Side-chain swaps in a nanobody against a bacterial HIT-like protein

The target was a bacterial HIT-like protein: MTDDFYCDEVLSGKTRVDVVLETETVLAYHHTRPFWPVHIVVIPKRHVPSLTDLGDAPEALLHELMSVVRVVARQVEEEHGAARVLTNLGLYQDSKHLHFHVNSGDPRA

The starting nanobody, numbered sequentially along its chain, was: EVQLVESGGGLVQAGGSLRLFCAASGFTSSNYLAAWLRQAPGKRREWVAMITAGGSAYYADSVKDRFTISRDNAKNTVSLQMNSLKPEDTAIYFCAARESYGHDGPGAEIHWGQGTQVTVSS

Here is the predicted structure of the unmutated complex.
């Protein structure tokens, strides 16, 4: 298990994922080990540590990322009637790569 | 139940070194992340260092290049090597840890130790 799963596995192409939406700078895909019945991950293609630590990334990347999150969340809300959007910070992160979870349904046990 | 016990604190002169240890028990596997935080009297608790289940380490700017966090999964211990200590490093140092899912999910409960005192004299 690598510490930046997103850079090392998903964005490198080592792990194939079911893509929901992709732009030049952002990838949205179905989570490989979903915690909710609907669980989509939205990530920047470059390494960005977290929402509160953008590193050297321009804030325009955050705008592009949020635009994709809004599209994906609208689709989930329309299809399933409800959606949640969250991002983990600090000790709640398992990987220091900024990501959003767009999800719906009750968490799996 | 998860328990974290810190050790290795003490009095040390400025410029000296000290190694802290955190013994973790009660996790079902070595798939946990751990961190060190510190709190000086009258100040807010601040983050110092974190190590992921996979072994990647992250540091606060104030301790970068002076402190090293590491882990020994066989002994279920996490340690903090503190070099070039300064009086402003004086604080109670706390170990924290939680279960890790390997590629992020909803956060798990964070467990805390009781802390170990580090005092750096000038």

All structures and outcomes here were computed, and none was measured in an experiment.

With G105N/P106G introduced into the binder's CDR3, predicted binding stayed about the same. The backbone of G105 had hydrogen-bonded to target N88, and P106 had rested against target F35 and W36. Afterwards the asparagine lay against target F35, while the new glycine only grazed target N88. Gains and losses may have cancelled, and the starting sequence remained the working design.

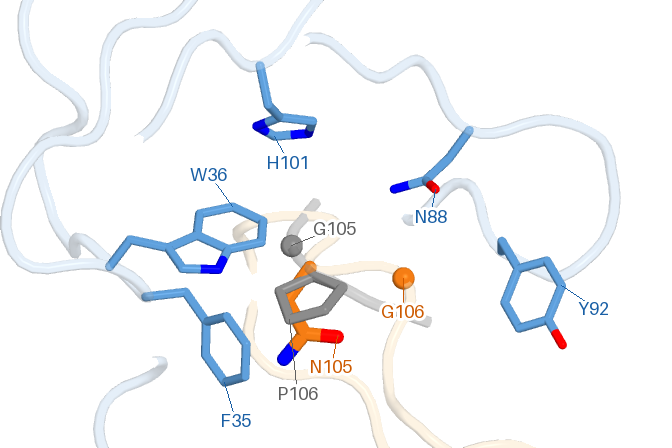
G105N/P106G is shown with old side chains in gray, new ones in orange, and target residues including F35, W36 and N88 in blue. Only one of the repeated predictions is pictured each time, with dashes for its possible hydrogen bonds; the text counts only contacts that most of the models share.

The predicted change in binding for S56I, in CDR2, was negligible. Serine had hydrogen-bonded to target D3 and packed against it, whereas isoleucine hardly reached it. That bond apparently contributed little, and the serine stayed.

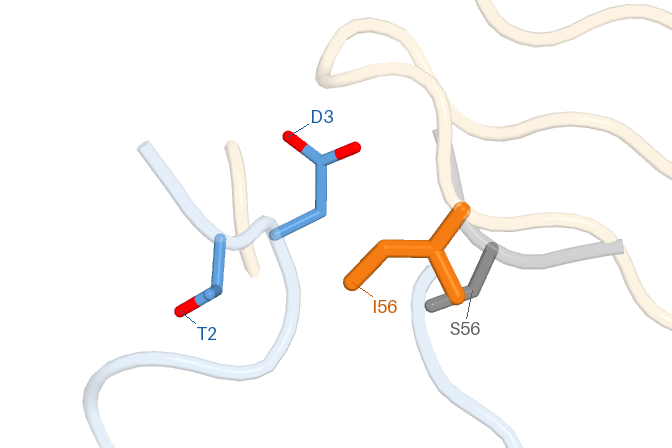
S56I is shown beside target T2 and D3.

The binder with H103E, in CDR3, was expected to bind more tightly than the working design. Histidine had packed against target F5, H31 and R33. Glutamate lay against target F5, Y29, H31 and T32, hydrogen-bonding to Y29 and to the side chain and backbone of T32. A carboxylate is a good acceptor for hydroxyl and amide groups, which may explain the gain. H103E was carried forward.

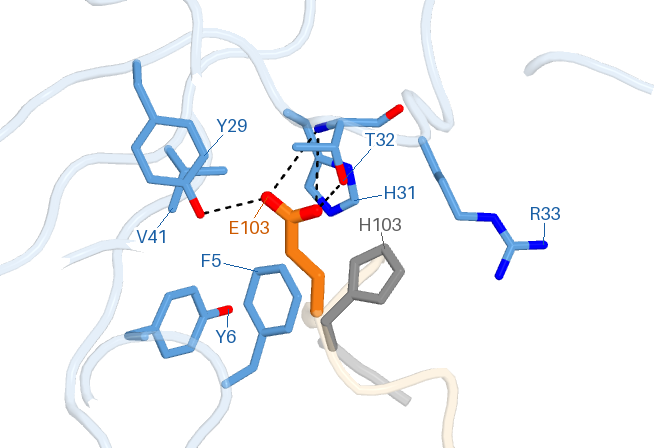
H103E is shown among target F5, Y29, H31, T32 and R33.

Grafting T52E/G107D onto the working design loosened its modelled grip. In CDR2, the glutamate gained a hydrogen bond to the backbone of target K96 but brought its charge close to target D3, which threonine had only brushed. In CDR3, G107 had grazed target Y92, and the aspartate found no lasting partner. Repulsion is a plausible cost, but neither swap was tested alone. Both were dropped.

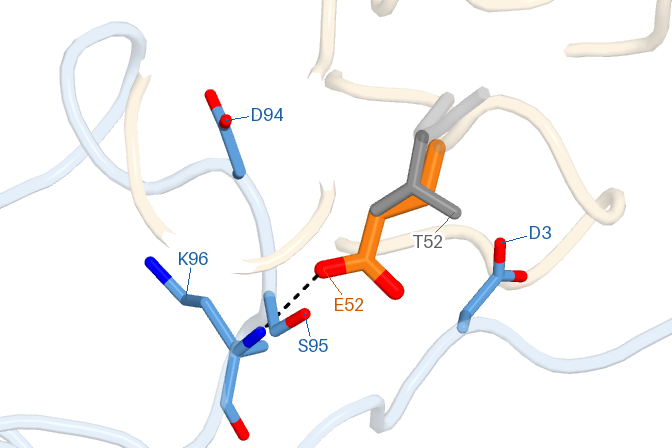
T52E is shown near target D3, D94 and K96.

When R98L was introduced into CDR3, predicted binding weakened greatly. Arginine had formed a salt bridge with target D94, packed against target L91 and Y92, and hydrogen-bonded to the target backbone from L91 to Q93. The variant could not be placed reliably on the target, so its contacts are unknown, but a leucine side chain can supply none of those polar interactions.

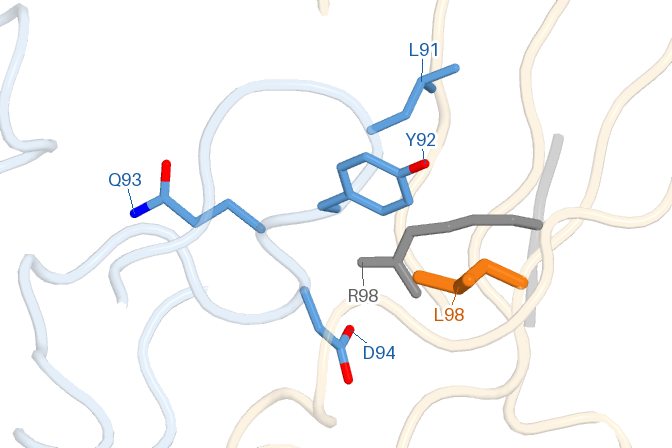
R98L is shown with target L91, Y92, Q93 and D94.

For A35W/E103Y, the computed result was a large decrease in binding, with no trustworthy placement of the binder. A35, in CDR1, had sat against target L91, and E103 had hydrogen-bonded to target Y29 and T32. Either aromatic replacement might have been too bulky, but their effects could not be separated.

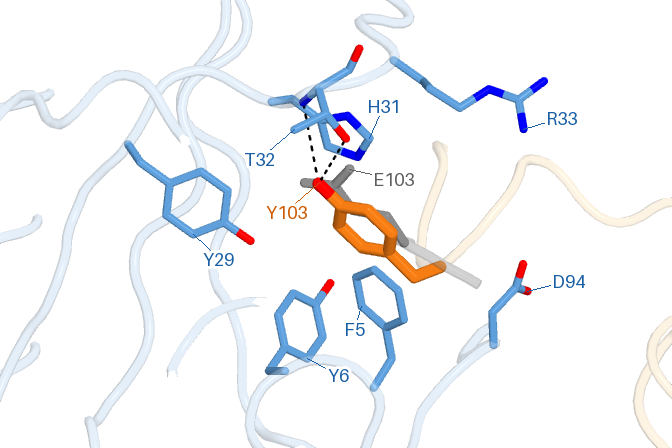
E103Y is shown among target F5, Y6, Y29, H31 and T32.

The binder carrying R98K/P106G was predicted to hold the target more firmly than the working design. Lysine kept the salt bridge to target D94 and the packing against target L91 and Y92, while giving up arginine's bonds to the target backbone, so those seem dispensable. Glycine largely let go of target F35 and W36. Elsewhere, binder L33, M50 and Y101 gained packing against target D94, G90 and R33, respectively. The loop may have settled differently, though neither swap can take the credit alone. Both were carried forward.

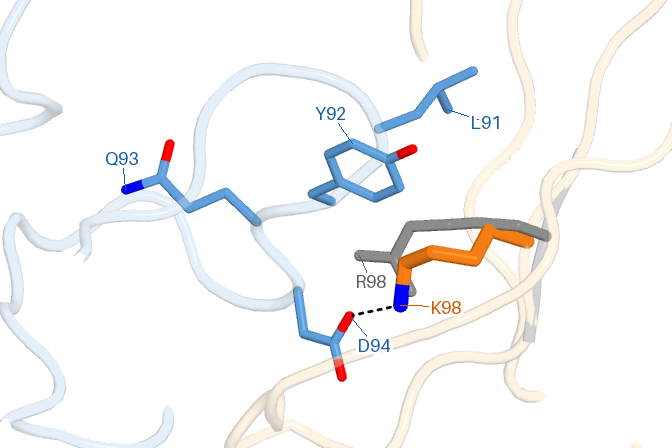
R98K is shown beside target L91, Y92 and D94.

Adding D104A/I110L to CDR3 sharply loosened the predicted grip. D104 had hydrogen-bonded to target N88, H99 and H101 and to the backbone of target D94, while I110 had leaned on target L91 and Y92. No dependable model of the complex emerged. Loss of the aspartate's polar network is a natural suspect, but the leucine could also have contributed.

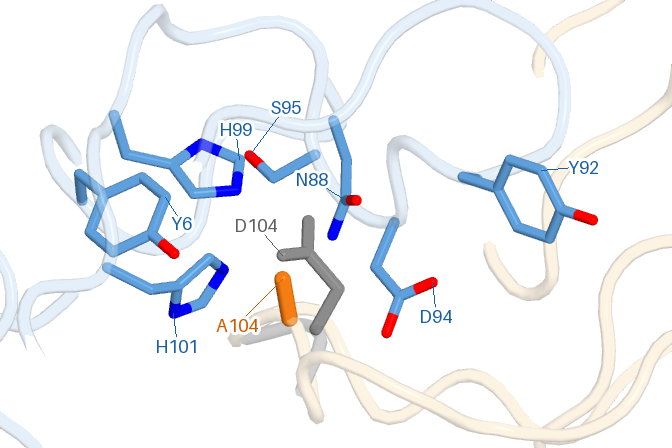
D104A is shown among target N88, D94, H99 and H101.

With D104S introduced on its own, predicted binding weakened. Serine still hydrogen-bonded to target H99 and the backbone of target D94, but lost the links to target N88 and H101. This polar pocket seems to prefer the longer reach of a carboxylate, even with the like charge of target D94 nearby. The aspartate stayed.

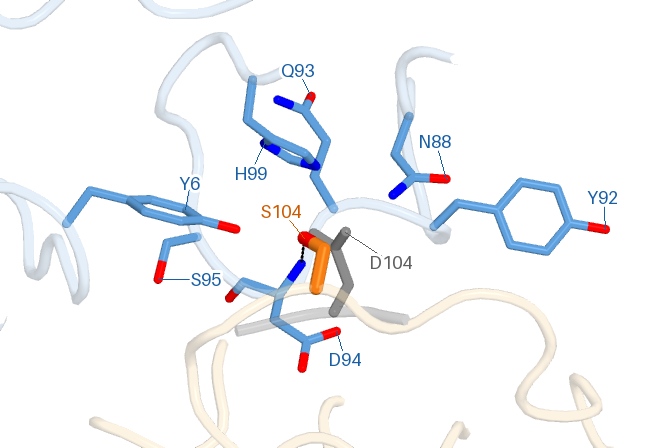
D104S is shown with target Y6, N88, D94 and H99.

The computed effect of G102L, in CDR3, was a large drop in binding. The glycine backbone had hydrogen-bonded to target D94 and S95. Leucine kept the S95 bond and gained contact with target F5, but lost the D94 bond, and binder L33, A35 and Y101 lost packing as well. Making room for a side chain probably shifted the loop.

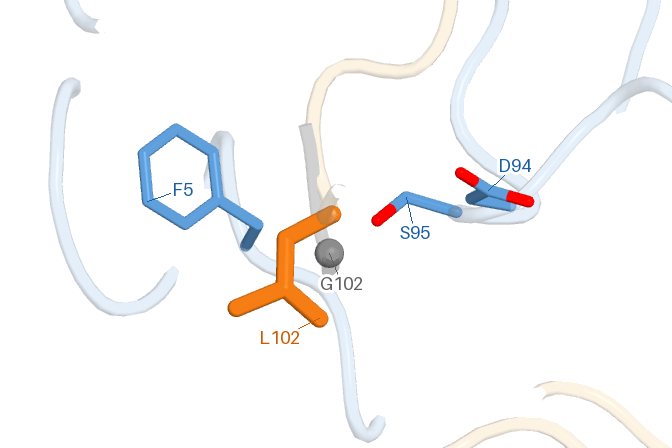
G102L is shown beside target F5, D94 and S95.

The binder with S100D, also in CDR3, was expected to bind far less tightly than the working design. Serine had only skimmed target D94, whereas aspartate pressed against it. Repulsion between the carboxylates is the likely cause, with no new hydrogen bonds to offset it.

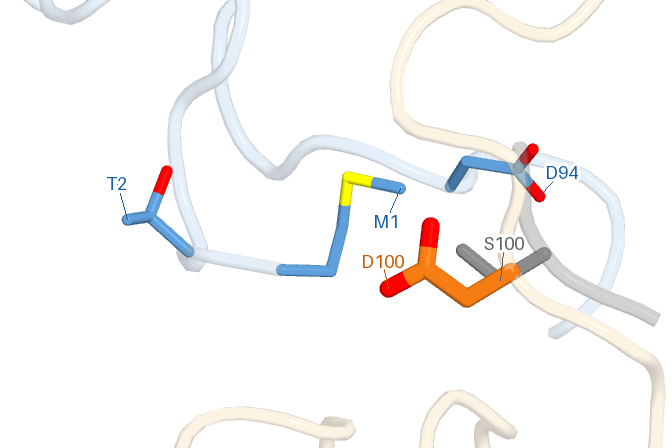
S100D is shown near target M1, T2 and D94.

Grafting K98N/G102L onto the working design greatly weakened its modelled hold and left the binder's position uncertain. Asparagine lacks the charge that lysine had paired with target D94, and the leucine replaced a glycine bonded to target D94 and S95. Since G102L had been very damaging alone, this variant said little about K98N.

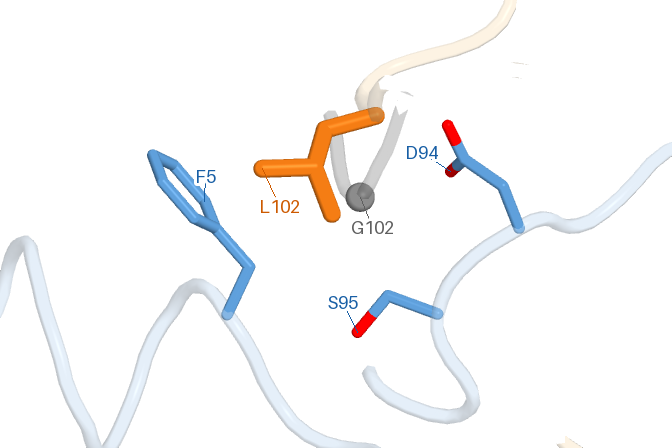
G102L, from the paired swap, is shown with target F5, D94 and S95.

When G105N was introduced alone, predicted binding improved. In place of glycine's backbone bond to target N88, asparagine packed against target H31 and F35 and hydrogen-bonded to the backbone of target R33. Binder E103 also traded its bond to the target T32 backbone for one from its own backbone to target R33. A small amide seems well suited to lying against these rings while reaching a polar partner. The same residues at binder positions 105 and 106 had made no clear difference in the starting sequence, so the benefit may depend on E103, K98 or both. G105N joined the working design.

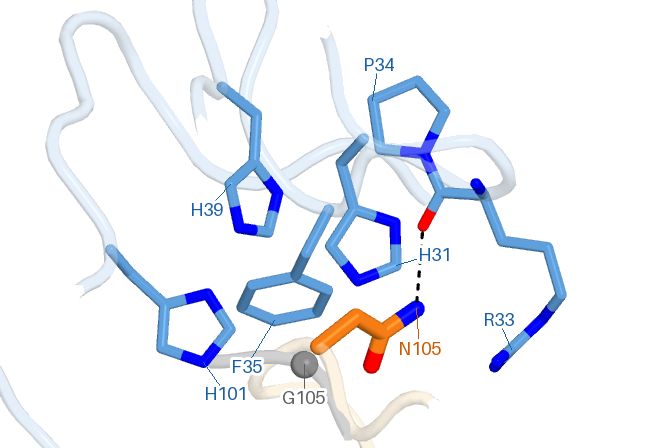
G105N is shown among target H31, R33 and F35.

For L33Y, in CDR1, the prediction was a steep fall in binding. Leucine had packed against target D94, and tyrosine kept that contact while adding target Q93. The contacts do not explain the loss, although the larger ring may have been hard to accommodate.

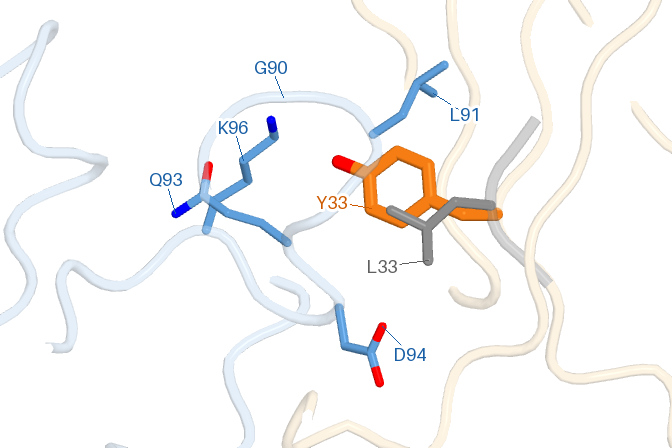
L33Y is shown with target L91, Q93, D94 and K96.

The binder with K98V was expected to bind much more weakly than the working design. Valine still touched target L91 but lost lysine's contact with target Y92 and its salt bridge to target D94. Together with R98L, this suggests that hydrophobic packing alone is insufficient here, and that the position needs a long, positively charged side chain.

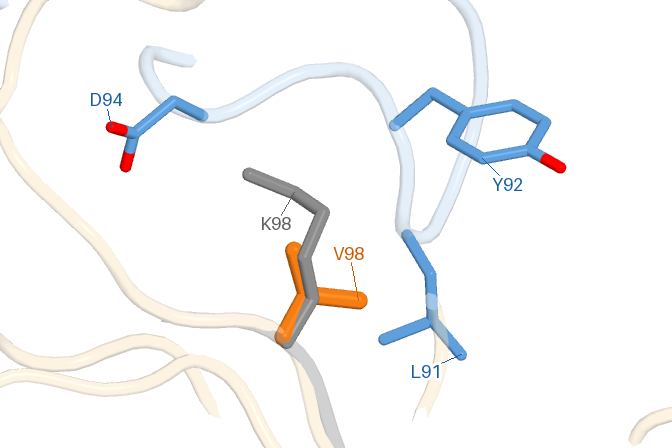
K98V is shown beside target L91, Y92 and D94.

Restoring the original histidine with E103H loosened the predicted grip. This time histidine kept the hydrogen bonds to target Y29 and T32, though it no longer packed against T32. Glutamate was thus preferred in both backgrounds, but the mere presence of those bonds cannot be the reason. Its charge or shape may make for stronger ones.

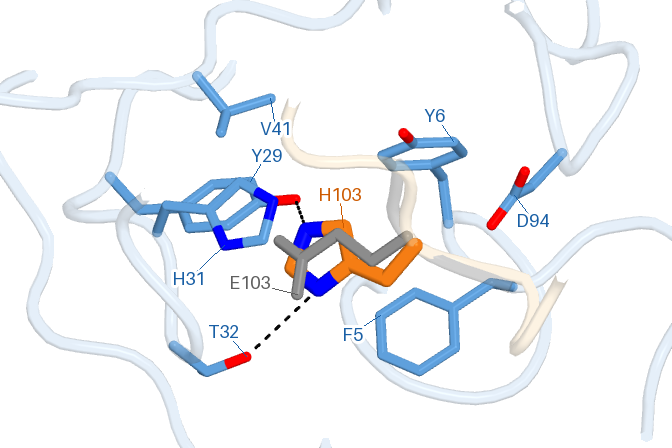
E103H is shown among target F5, Y6, Y29, H31 and T32.

With Y101D introduced into CDR3, predicted binding weakened severely. Tyrosine had lain against target R33, with its backbone hydrogen-bonded to target D94. Aspartate made a salt bridge to that arginine, but both it and binder G102 lost their backbone bonds to target D94. The new charge pair apparently could not make up for disturbing this stretch of the loop.

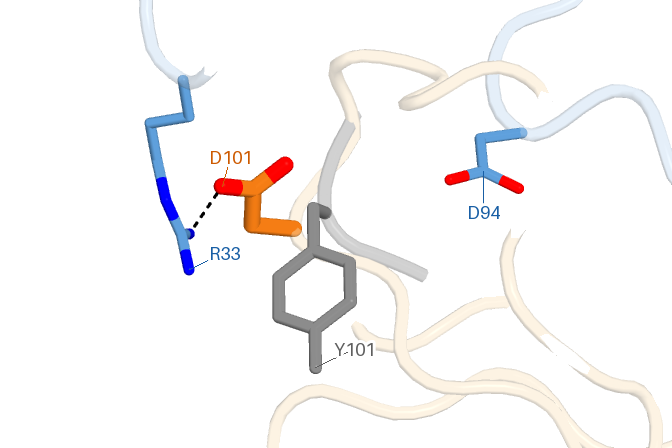
Y101D is shown with target R33 and D94.

The computed change for Y101V was a decrease in binding. Valine preserved the backbone bond to target D94 but no longer packed against target R33, and binder E103 lost its bond to that arginine too. Both swaps at this position point to the value of a broad ring lying against the arginine.

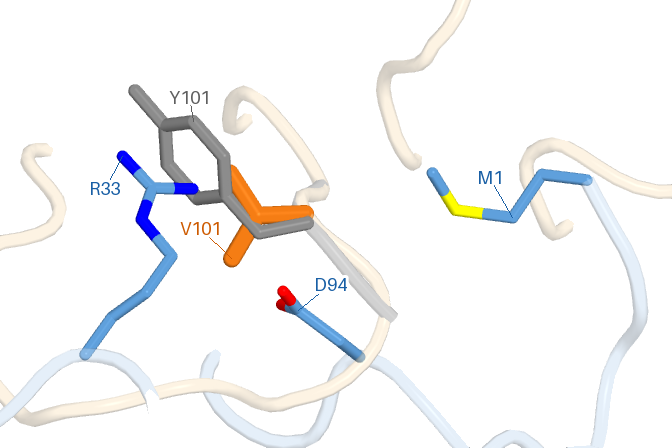
Y101V is shown near target M1, R33 and D94.

Grafting G55Y/I110L onto the working design greatly loosened its predicted hold. G55, in CDR2, had grazed target D3, and tyrosine made no stable contact. At binder position 110, leucine kept target L91 but lost Y92, while binder K98 came away from target L91. I110L appeared in two heavily weakened variants, which casts suspicion on it, but it was never tested alone. Neither swap was kept.

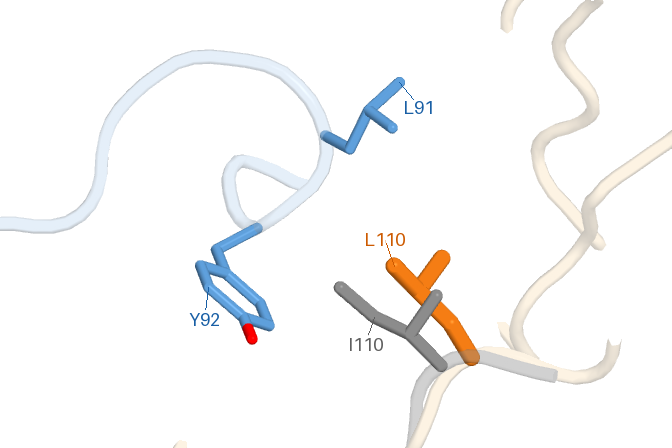
I110L is shown beside target L91 and Y92.

The best design overall carried R98K/H103E/G105N/P106G, had a confidently modelled interface, and was predicted to bind far better than the starting nanobody: EVQLVESGGGLVQAGGSLRLFCAASGFTSSNYLAAWLRQAPGKRREWVAMITAGGSAYYADSVKDRFTISRDNAKNTVSLQMNSLKPEDTAIYFCAAKESYGEDNGGAEIHWGQGTQVTVSS

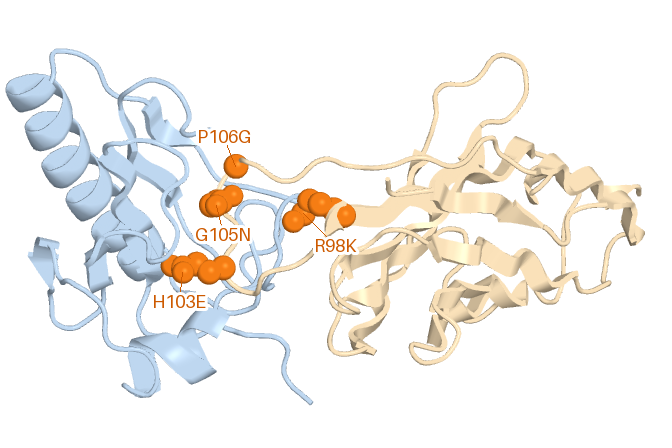
The final complex is shown with the target in pale blue, the binder in pale orange, and side chains that differ from the start as orange spheres.

The predictions favor a binder whose CDR3 carries the interface, much of it gathered around target D94. Binder position 98 wants a long, positively charged side chain that pairs with that aspartate while lying against target L91 and Y92. Tyrosine is favored at 101, against target R33, and glycine at 102, where the backbone bonds to target D94 and S95. Acidic residues suit the sites that offer hydrogen-bond donors: glutamate at 103 for target Y29 and T32, and aspartate at 104 for target N88, H99 and H101. In that setting, with glycine at 106, asparagine is favored at 105, against target H31 and F35. Around the loop, binder L33, A35, M50 and I110 supply packing, while the hydrogen bond from binder S56 seems to matter little.

The predictions argue against adding acids near target D94, as at binder positions 100 and 101, and possibly near target D3. They also disfavor extra bulk at binder positions 33 and 102, removal of the positive charge at 98, and shortening of the aspartate at 104. A new contact, even a salt bridge, was no guarantee of better predicted binding when the loop's existing bonds were lost along the way.